# Designing a nanobody against a DNA methylase

Target DNA methylase: MTGRVLDLFSCAGGAAMGYHYAGFAVDGCDIAERPRYPFAYHRGDALEYLAHLITTGAIERYSLVHASPPCQAGCALTVGTNASQGWGGIHTDLVAATRTLLDATGLPYVIEQPNGRARIRKDLSLCGEMFGLGVLRHRNFELGRWATAQPPHPRHRGYVRGHRHGVRRDGPYVAAYGNGGGKATVPEMQHAMGITWTDVREELTEAIPPAYTRFIGNAFLTARQEVFA

Starting nanobody (the binder), numbered sequentially along its chain: EVQLVESGGGLVQPGGSLRLSCAASGFRLRVLSMSWVRQAPGKGLEWIGTIGLLGNTKYNPSLKSLVTISRDNSKNTLYLQMNSLRAEDTATYYCAASFGLGPTSDIDSFHYWGQGTTVTVSS

Folding the sequences together gives this model.
């Protein structure tokens, strides 16, 4: 029995599907309606839901908690939103709040953030080239109560296709994000990401490839076996 | 199950100080937003203040200079320090908990309540 993963801030389920491929059952939670999410789903504030699961004891059904909280950027719009939600009188840090609750679960956890603005430990860094994908999509992961070795990071084969900073580029990787010249078609993004259950562009641009969490899920199973052996 | 039990109430003279405690059981208190609320005899509930998950506090502006909320995670206990007490501070004092991350004065959103402890300020 591999166990069950709680997928917080789940988006359309890219992370969830990777854990599923590693043999986990998965429950998702996100603030938005996610009708294409491929597993059991709870619509709600992820941290309120996590606190509810902790206080009721239902959190104990999970082997691992994965959380991808939104970036806590210091831009004026982000600061204004945080103030309206009652955070504006102190240094607001959704990652810190997420970690506080994850620590309180007593369970192993994963916090995922994009490269560059992460406020997490970089216990693991993954990109699409490590899995032969047509996207780079760099992501950093903080691992709580478990560890795994960093796999080798191969040299990139070239550029992401399209225009970057006003310069046209050709290359073997598709641009799997929002606006801009040369962005991939939805089918190209689906293929490069390994995500077939949604054809909504915004869901594809928010997701990570399932290959990443398949790797993480398998690494967790190996690490758990070594602790209890 | 979550249980909250207040203590430390009693008779105190005007101008005195008092520290109330709220012992939490069935759960680690740090995972909820924790609040103090009071009810004077014959009056409605009055929010005193809230401490959030990250230790941030927010107080009722009319009480801000008189009260301090703190917690001790190792003892799973919430505290209310009250100073310069007046007869109008005579009330039953409750601790309460909610799932929200931000401090809030919305008493109707509080999920768990203690049974209260009575403070009487009198000569």

All structures and effects on binding are a model's predictions, presumably sensible guesses, and none has been measured.

## CDR3 and its neighbouring loops

Trial 1. What happens when the binder takes Leu32→Met in CDR1, Asn56→Ile in CDR2 and Phe99→Trp in CDR3?

Result: A predicted loss, so the starting design remains the incumbent, the best so far. Neither design can be placed reliably on the target, which leaves no contacts to explain the difference.

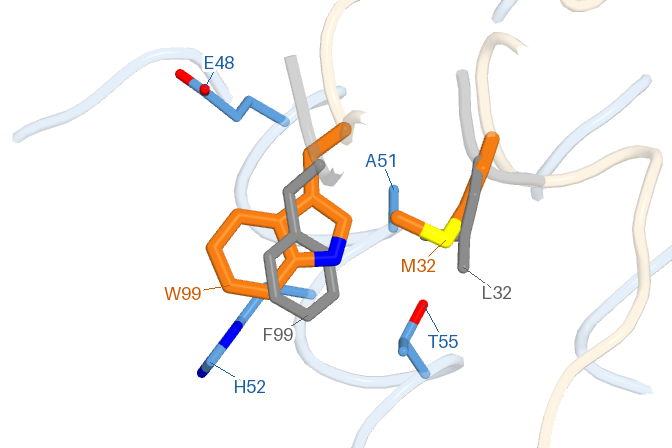
Binder Phe99→Trp and Leu32→Met, with old side chains in gray, new ones in orange, and target Glu48, Ala51, His52 and Thr55 in blue. Throughout, dashed lines are the polar contacts of just the one model drawn; the text counts only contacts that most of the models share.

Trial 2. What does Gly100→Arg do in CDR3?

Result: The predicted gain is large, and this design becomes the incumbent. The binder now has a credible position on the target, although Arg100 only grazes target Asn82. So light a contact hardly explains the gain. Replacing flexible glycine may instead steady the loop and help its neighbours pack.

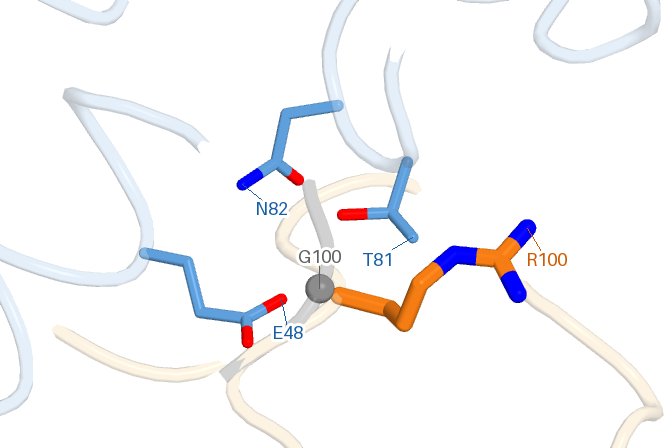
Binder Gly100→Arg with target Glu48, Thr81 and Asn82.

Trial 3. How does Tyr112→Val, at the end of CDR3, fare?

Result: It brings a large predicted loss and is dropped. Tyr112 rests against target Thr55, whereas the valine variant has no dependable placement. Valine is hydrophobic but short, and probably cannot match the reach and broad face of the ring.

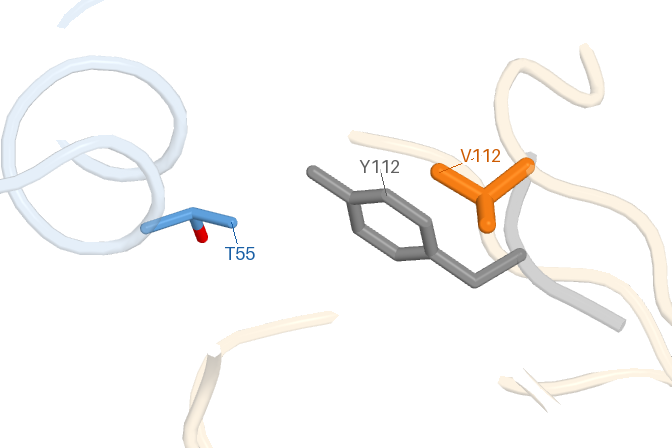
Binder Tyr112→Val with target Thr55.

Trial 4. What comes of Arg30→Lys in CDR1 with Phe99→Asn, Leu101→Ile and Pro103→Asp in CDR3?

Result: A large predicted loss leaves the incumbent in place. In the incumbent, binder Arg30 meets target Ala104, binder Phe99 covers target Glu48, Ala51 and His52, and binder Pro103 lies against target Trp87. The binder's Leu101 nestles among the target's Leu47, Ala51, Asn82 and Leu101, and the binder's backbone at 99 and 101 hydrogen-bonds to target Asn82. The variant no longer docks convincingly. Trading nonpolar rings for polar side chains is a plausible cause, though no mutation is isolated.

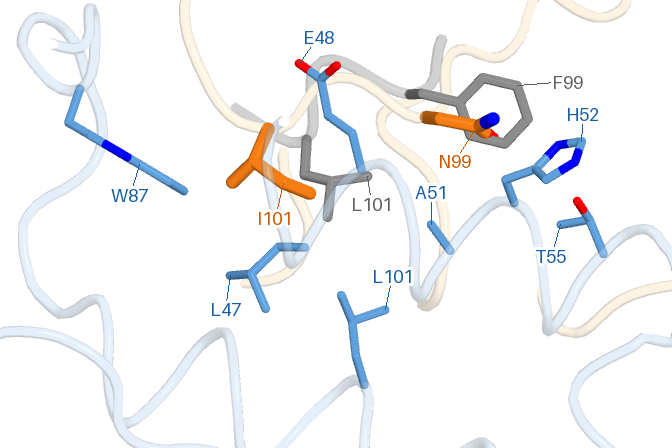
Binder Leu101→Ile and Phe99→Asn with target Leu47, Glu48, Ala51, His52, Thr55, Trp87 and Leu101.

Trial 5. What about Arg28→Leu in CDR1 with Leu101→Tyr, Gly102→Ile and Ile107→Leu in CDR3?

Result: Together they give a predicted gain, and all are carried forward. Binder Tyr101 keeps leucine's contact with target Leu47 and adds target Leu94, giving up the other contacts, including the backbone hydrogen bond. Its ring may suit these nonpolar leucines. Binder Leu28 brushes target Ala104, where arginine had no lasting contact. Binder position 102 loses its faint touch on target Asn82 and Trp87, and 107 stays out of contact. The credit belongs to the set.

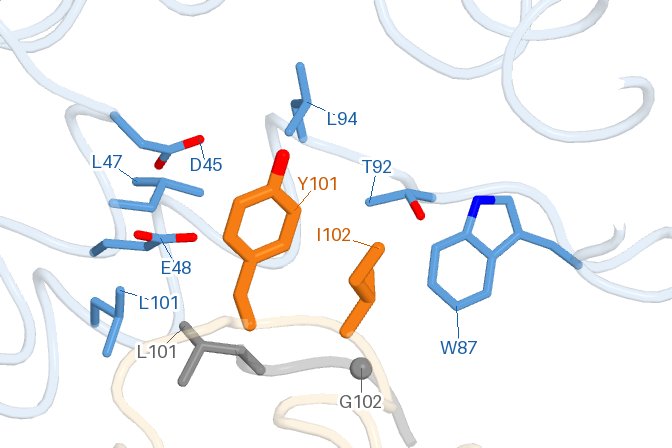
Binder Leu101→Tyr and Gly102→Ile with target Asp45, Leu47, Glu48, Trp87, Thr92, Leu94 and Leu101.

Trial 6. What is the effect of Phe99→Met alone in CDR3?

Result: A loss is predicted, so phenylalanine stays. Its ring spans target Glu48, Ala51, His52 and Thr55, while methionine reaches only Ala51 and His52. Binder Leu32 picks up target Thr55, but binder Tyr112 loses it, and binder Val31 parts from target Ile54. A flat, rigid ring seems to seat the binder on this helix better than a flexible chain does.

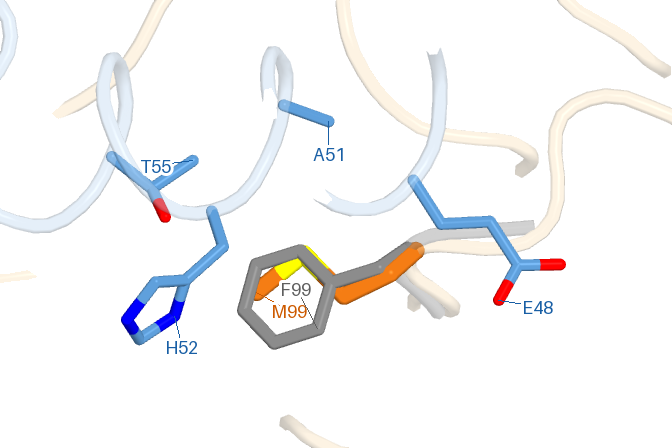
Binder Phe99→Met with target Glu48, Ala51, His52 and Thr55.

## CDR2 and the flanks of CDR1 and CDR3

Trial 7. What follows from Gly52→Ala in CDR2 with Phe110→Met and His111→Ala in CDR3?

Result: A predicted gain makes this the new incumbent. None of these binder positions holds a steady contact with the target before or after, so contacts do not explain it. An indirect effect on loop shape is possible.

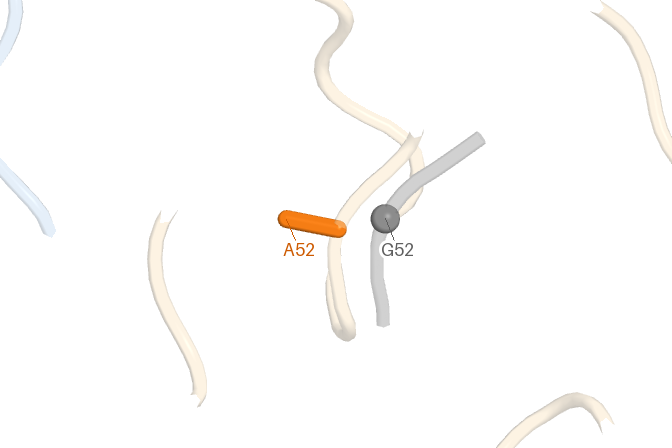
Binder Gly52→Ala, with no target residue near enough to draw.

Trial 8. How does the design respond to Gly26→Arg in CDR1 with Leu54→Thr and Tyr59→Phe in CDR2?

Result: It suffers a large predicted loss, and the mutations are discarded. Binder Leu54 lies against target Ala96, whereas the smaller, more polar threonine meets target Ala97. Binder Arg26 loses glycine's glancing contact with target Thr55, and binder position 59 stays off the target. Poorer hydrophobic packing could be responsible, as could the loss of glycine's backbone freedom.

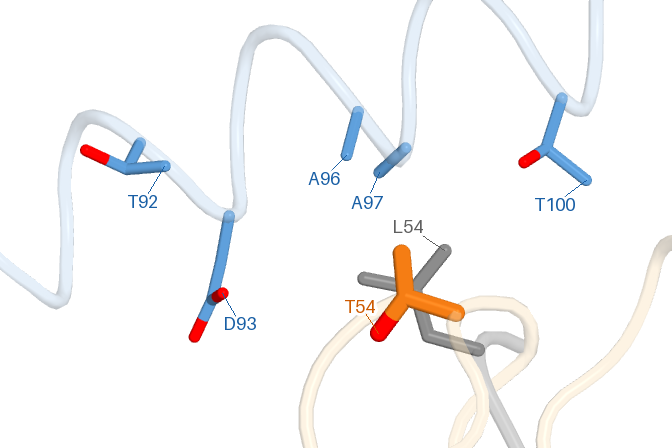
Binder Leu54→Thr with target Thr92, Asp93, Ala96, Ala97 and Thr100.

Trial 9. What does Thr104→Ser do in CDR3?

Result: Predicted binding is essentially unchanged, and the incumbent keeps threonine. Neither side chain has a lasting contact with the target, so the missing methyl group presumably matters little.

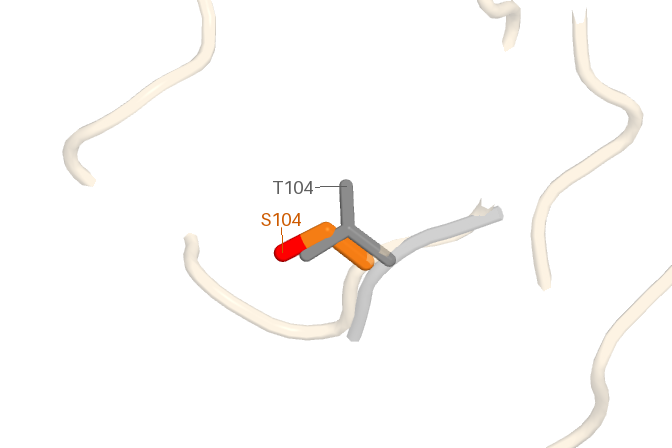
Binder Thr104→Ser, with no target residue near enough to draw.

Trial 10. How does Arg30→Lys in CDR1 fare on its own?

Result: The prediction is about level, and arginine stays. Arg30 leans on target Ala104, while lysine keeps the positive charge but has no stable contact. That packing therefore looks dispensable, and the loss in trial 4 more likely came from its CDR3 mutations.

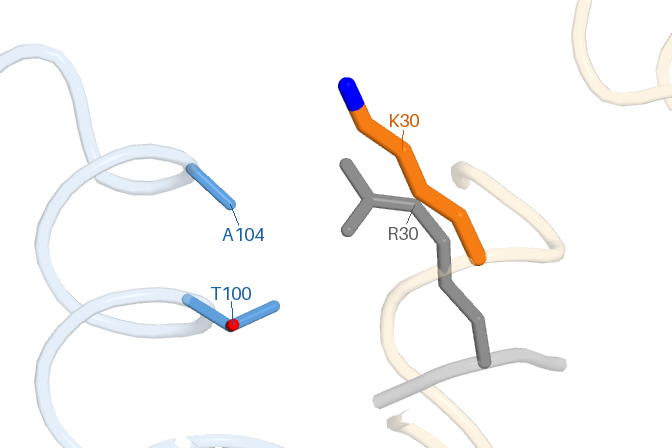
Binder Arg30→Lys with target Thr100 and Ala104.

Trial 11. What happens with Ser105→His in CDR3?

Result: No real change is predicted, so the incumbent stands. Serine has no steady partner on the target, whereas histidine both presses against target Trp87 and hydrogen-bonds to it. Binder Trp47 also reaches that tryptophan, and binder Tyr101 gains a hydrogen bond to target Asp45. The added contacts bring no evident benefit, perhaps because exposed polar groups merely exchange bonds to water for bonds to protein.

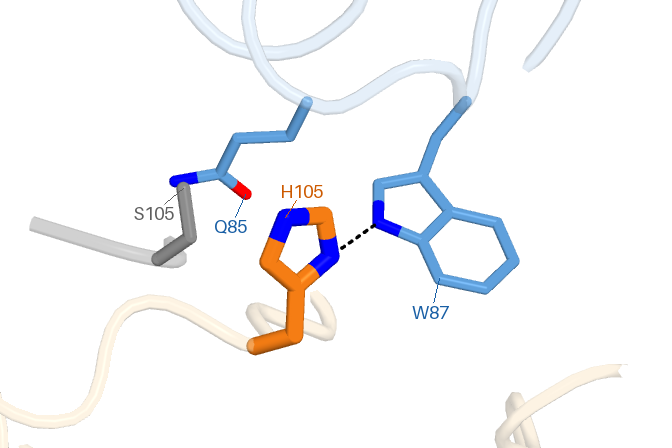
Binder Ser105→His with target Gln85 and Trp87.

## The loops facing the target's helices

Trial 12. What comes of Arg30→Glu and Leu32→Tyr in CDR1, Lys58→Pro in CDR2 and Tyr101→Lys in CDR3?

Result: The set is dropped after a large predicted loss. In the incumbent, binder Tyr101 covers target Leu47 and Leu94, and binder Arg30 meets target Ala104. Binder Leu32 skims target Ala51 and Thr55, as binder Lys58 does target Trp87. The variant cannot be placed with confidence. A charge facing the leucines may be costly, but the charge reversal, the bulkier residue at 32 or proline's constrained backbone could also contribute.

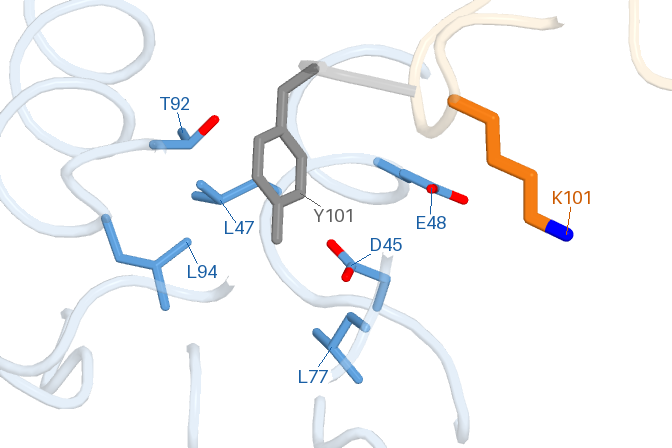
Binder Tyr101→Lys, laid onto the earlier design's pose, with target Asp45, Leu47, Glu48, Leu77, Thr92 and Leu94.

Trial 13. What do Phe99→Pro, Ile102→Phe and Met110→Leu do together in CDR3?

Result: They produce a large predicted loss, and none is kept. Of the target patch under Phe99, proline retains only Glu48, and binder Phe27 also leaves target Thr55. Binder Phe102 just brushes target Glu48 and Thr92, while binder position 110 remains out of contact. Losing the ring at 99 is a likely contributor, in line with trial 6, and proline may also bend the loop.

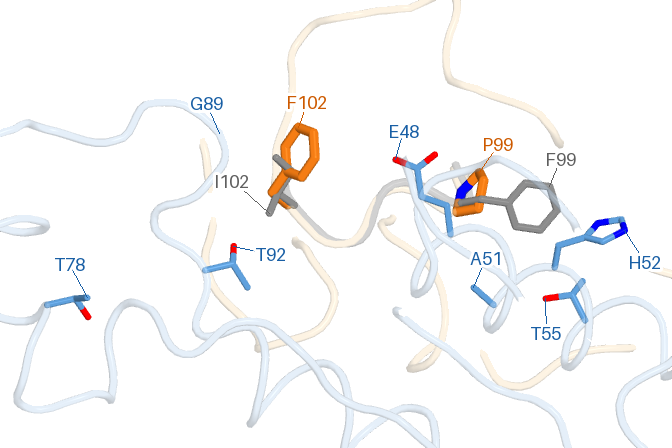
Binder Phe99→Pro and Ile102→Phe with target Glu48, Ala51, His52, Thr55, Thr78, Gly89 and Thr92.

Trial 14. What about Phe27→His in CDR1, Leu53→Gln in CDR2 and Tyr112→Ser in CDR3?

Result: The predicted loss is large, and the incumbent holds. Binder Phe27 and Tyr112 both rest on target Thr55, and binder Leu53 fits against target Ala97, Thr100 and Leu101. The variant has no reliable docking position. Each mutation makes a packing side chain more polar, which probably suits these largely nonpolar patches poorly. Trial 3 suggests that shortening Tyr112 could be enough.

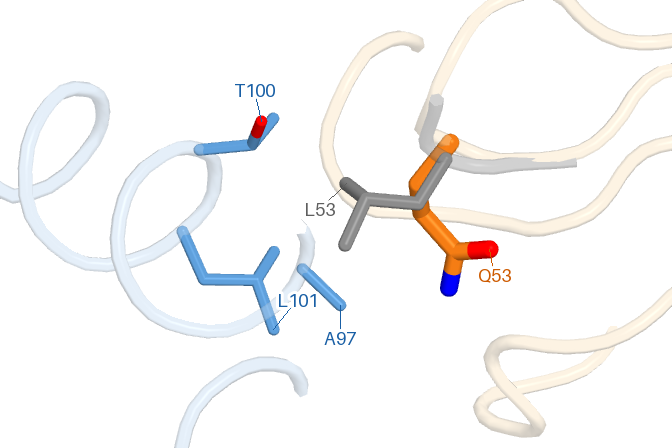
Binder Leu53→Gln with target Ala97, Thr100 and Leu101.

Trial 15. How do Phe27→Val and Arg30→His in CDR1 fare with Thr57→Phe in CDR2 and Tyr101→Asn in CDR3?

Result: A large predicted loss rules the set out. The binder shifts, and its Val31 leaves target Ile54. Binder Asn101 hydrogen-bonds to target Asp45 in place of tyrosine's packing against target Leu47 and Leu94. Binder Val27 still meets target Thr55, binder His30 trades target Ala104 for a light touch on Thr100, and binder Phe57 newly grazes target Trp87. The hydrogen bond may be poor compensation for lost nonpolar contact, though the shift makes blame hard to assign.

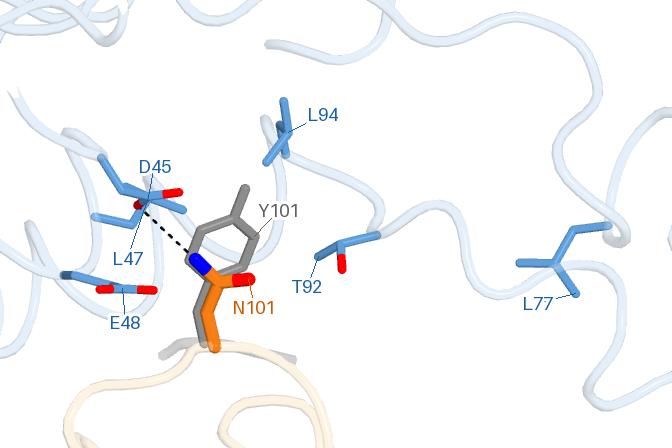
Binder Tyr101→Asn with target Asp45, Leu47, Glu48, Leu77, Thr92 and Leu94.

Trial 16. What follows from Val31→Tyr in CDR1, Lys58→Phe in CDR2 and Phe99→Asn in CDR3?

Result: The incumbent stays, as the variant shows a large predicted loss. No trustworthy placement emerges, so only the old contacts offer clues. Binder Val31 fits against target Ile54 and Leu101, where tyrosine may be too bulky, and binder Lys58 only skims target Trp87. Asparagine probably cannot cover the helix as Phe99 does, but here, as in trial 4, it comes with other mutations.

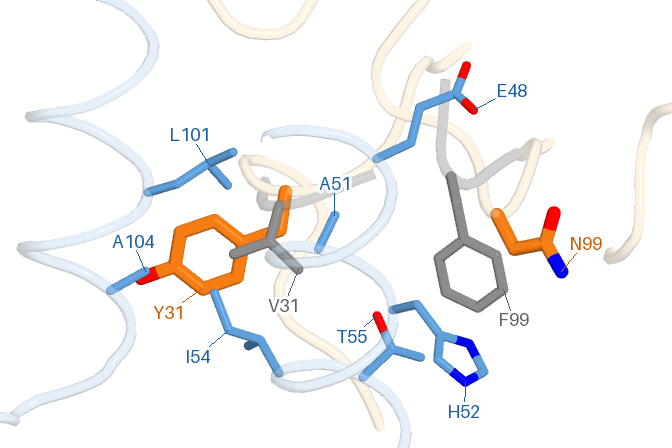
Binder Val31→Tyr and Phe99→Asn with target Glu48, Ala51, His52, Ile54, Thr55, Leu101 and Ala104.

## The interface as a whole

The best design overall is the incumbent from trial 7: EVQLVESGGGLVQPGGSLRLSCAASGFLLRVLSMSWVRQAPGKGLEWIGTIALLGNTKYNPSLKSLVTISRDNSKNTLYLQMNSLRAEDTATYYCAASFRYIPTSDLDSMAYWGQGTTVTVSS

It carries Arg28→Leu, Gly52→Ala, Gly100→Arg, Leu101→Tyr, Gly102→Ile, Ile107→Leu, Phe110→Met and His111→Ala. Its predicted gain over the start is large, and its interface is modelled with moderate confidence.

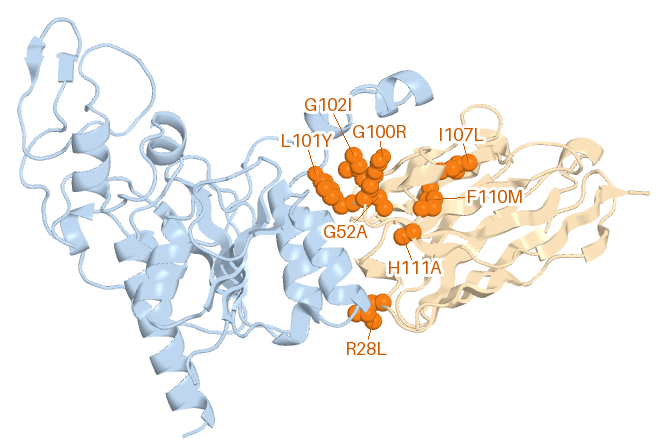
The final complex, with the target in pale blue, the binder in pale orange and side chains that differ from the start as orange spheres.

The predictions favor aromatic and aliphatic side chains laid against the target's helices. In CDR3, that means binder Phe99 across target Glu48, Ala51, His52 and Thr55, and binder Tyr112 on target Thr55. Single mutations support both rings, and also favor arginine over glycine at binder position 100, possibly for loop shape.

Evidence for the rest comes from combined mutations. It points to binder Tyr101 on target Leu47 and Leu94, binder Phe27 on target Thr55, and the compact binder Val31 against target Ile54 and Leu101. In CDR2, it favors leucines at binder positions 53 and 54, along the target helix bearing Ala96, Ala97, Thr100 and Leu101.

Binder positions 30, 104 and 105 tolerate the single mutations tried, and extra hydrogen bonds bring no predicted gain. The changes to avoid, on these predictions, are removing the rings at binder positions 99 and 112 and replacing the other hydrophobic packing residues with small polar or charged ones.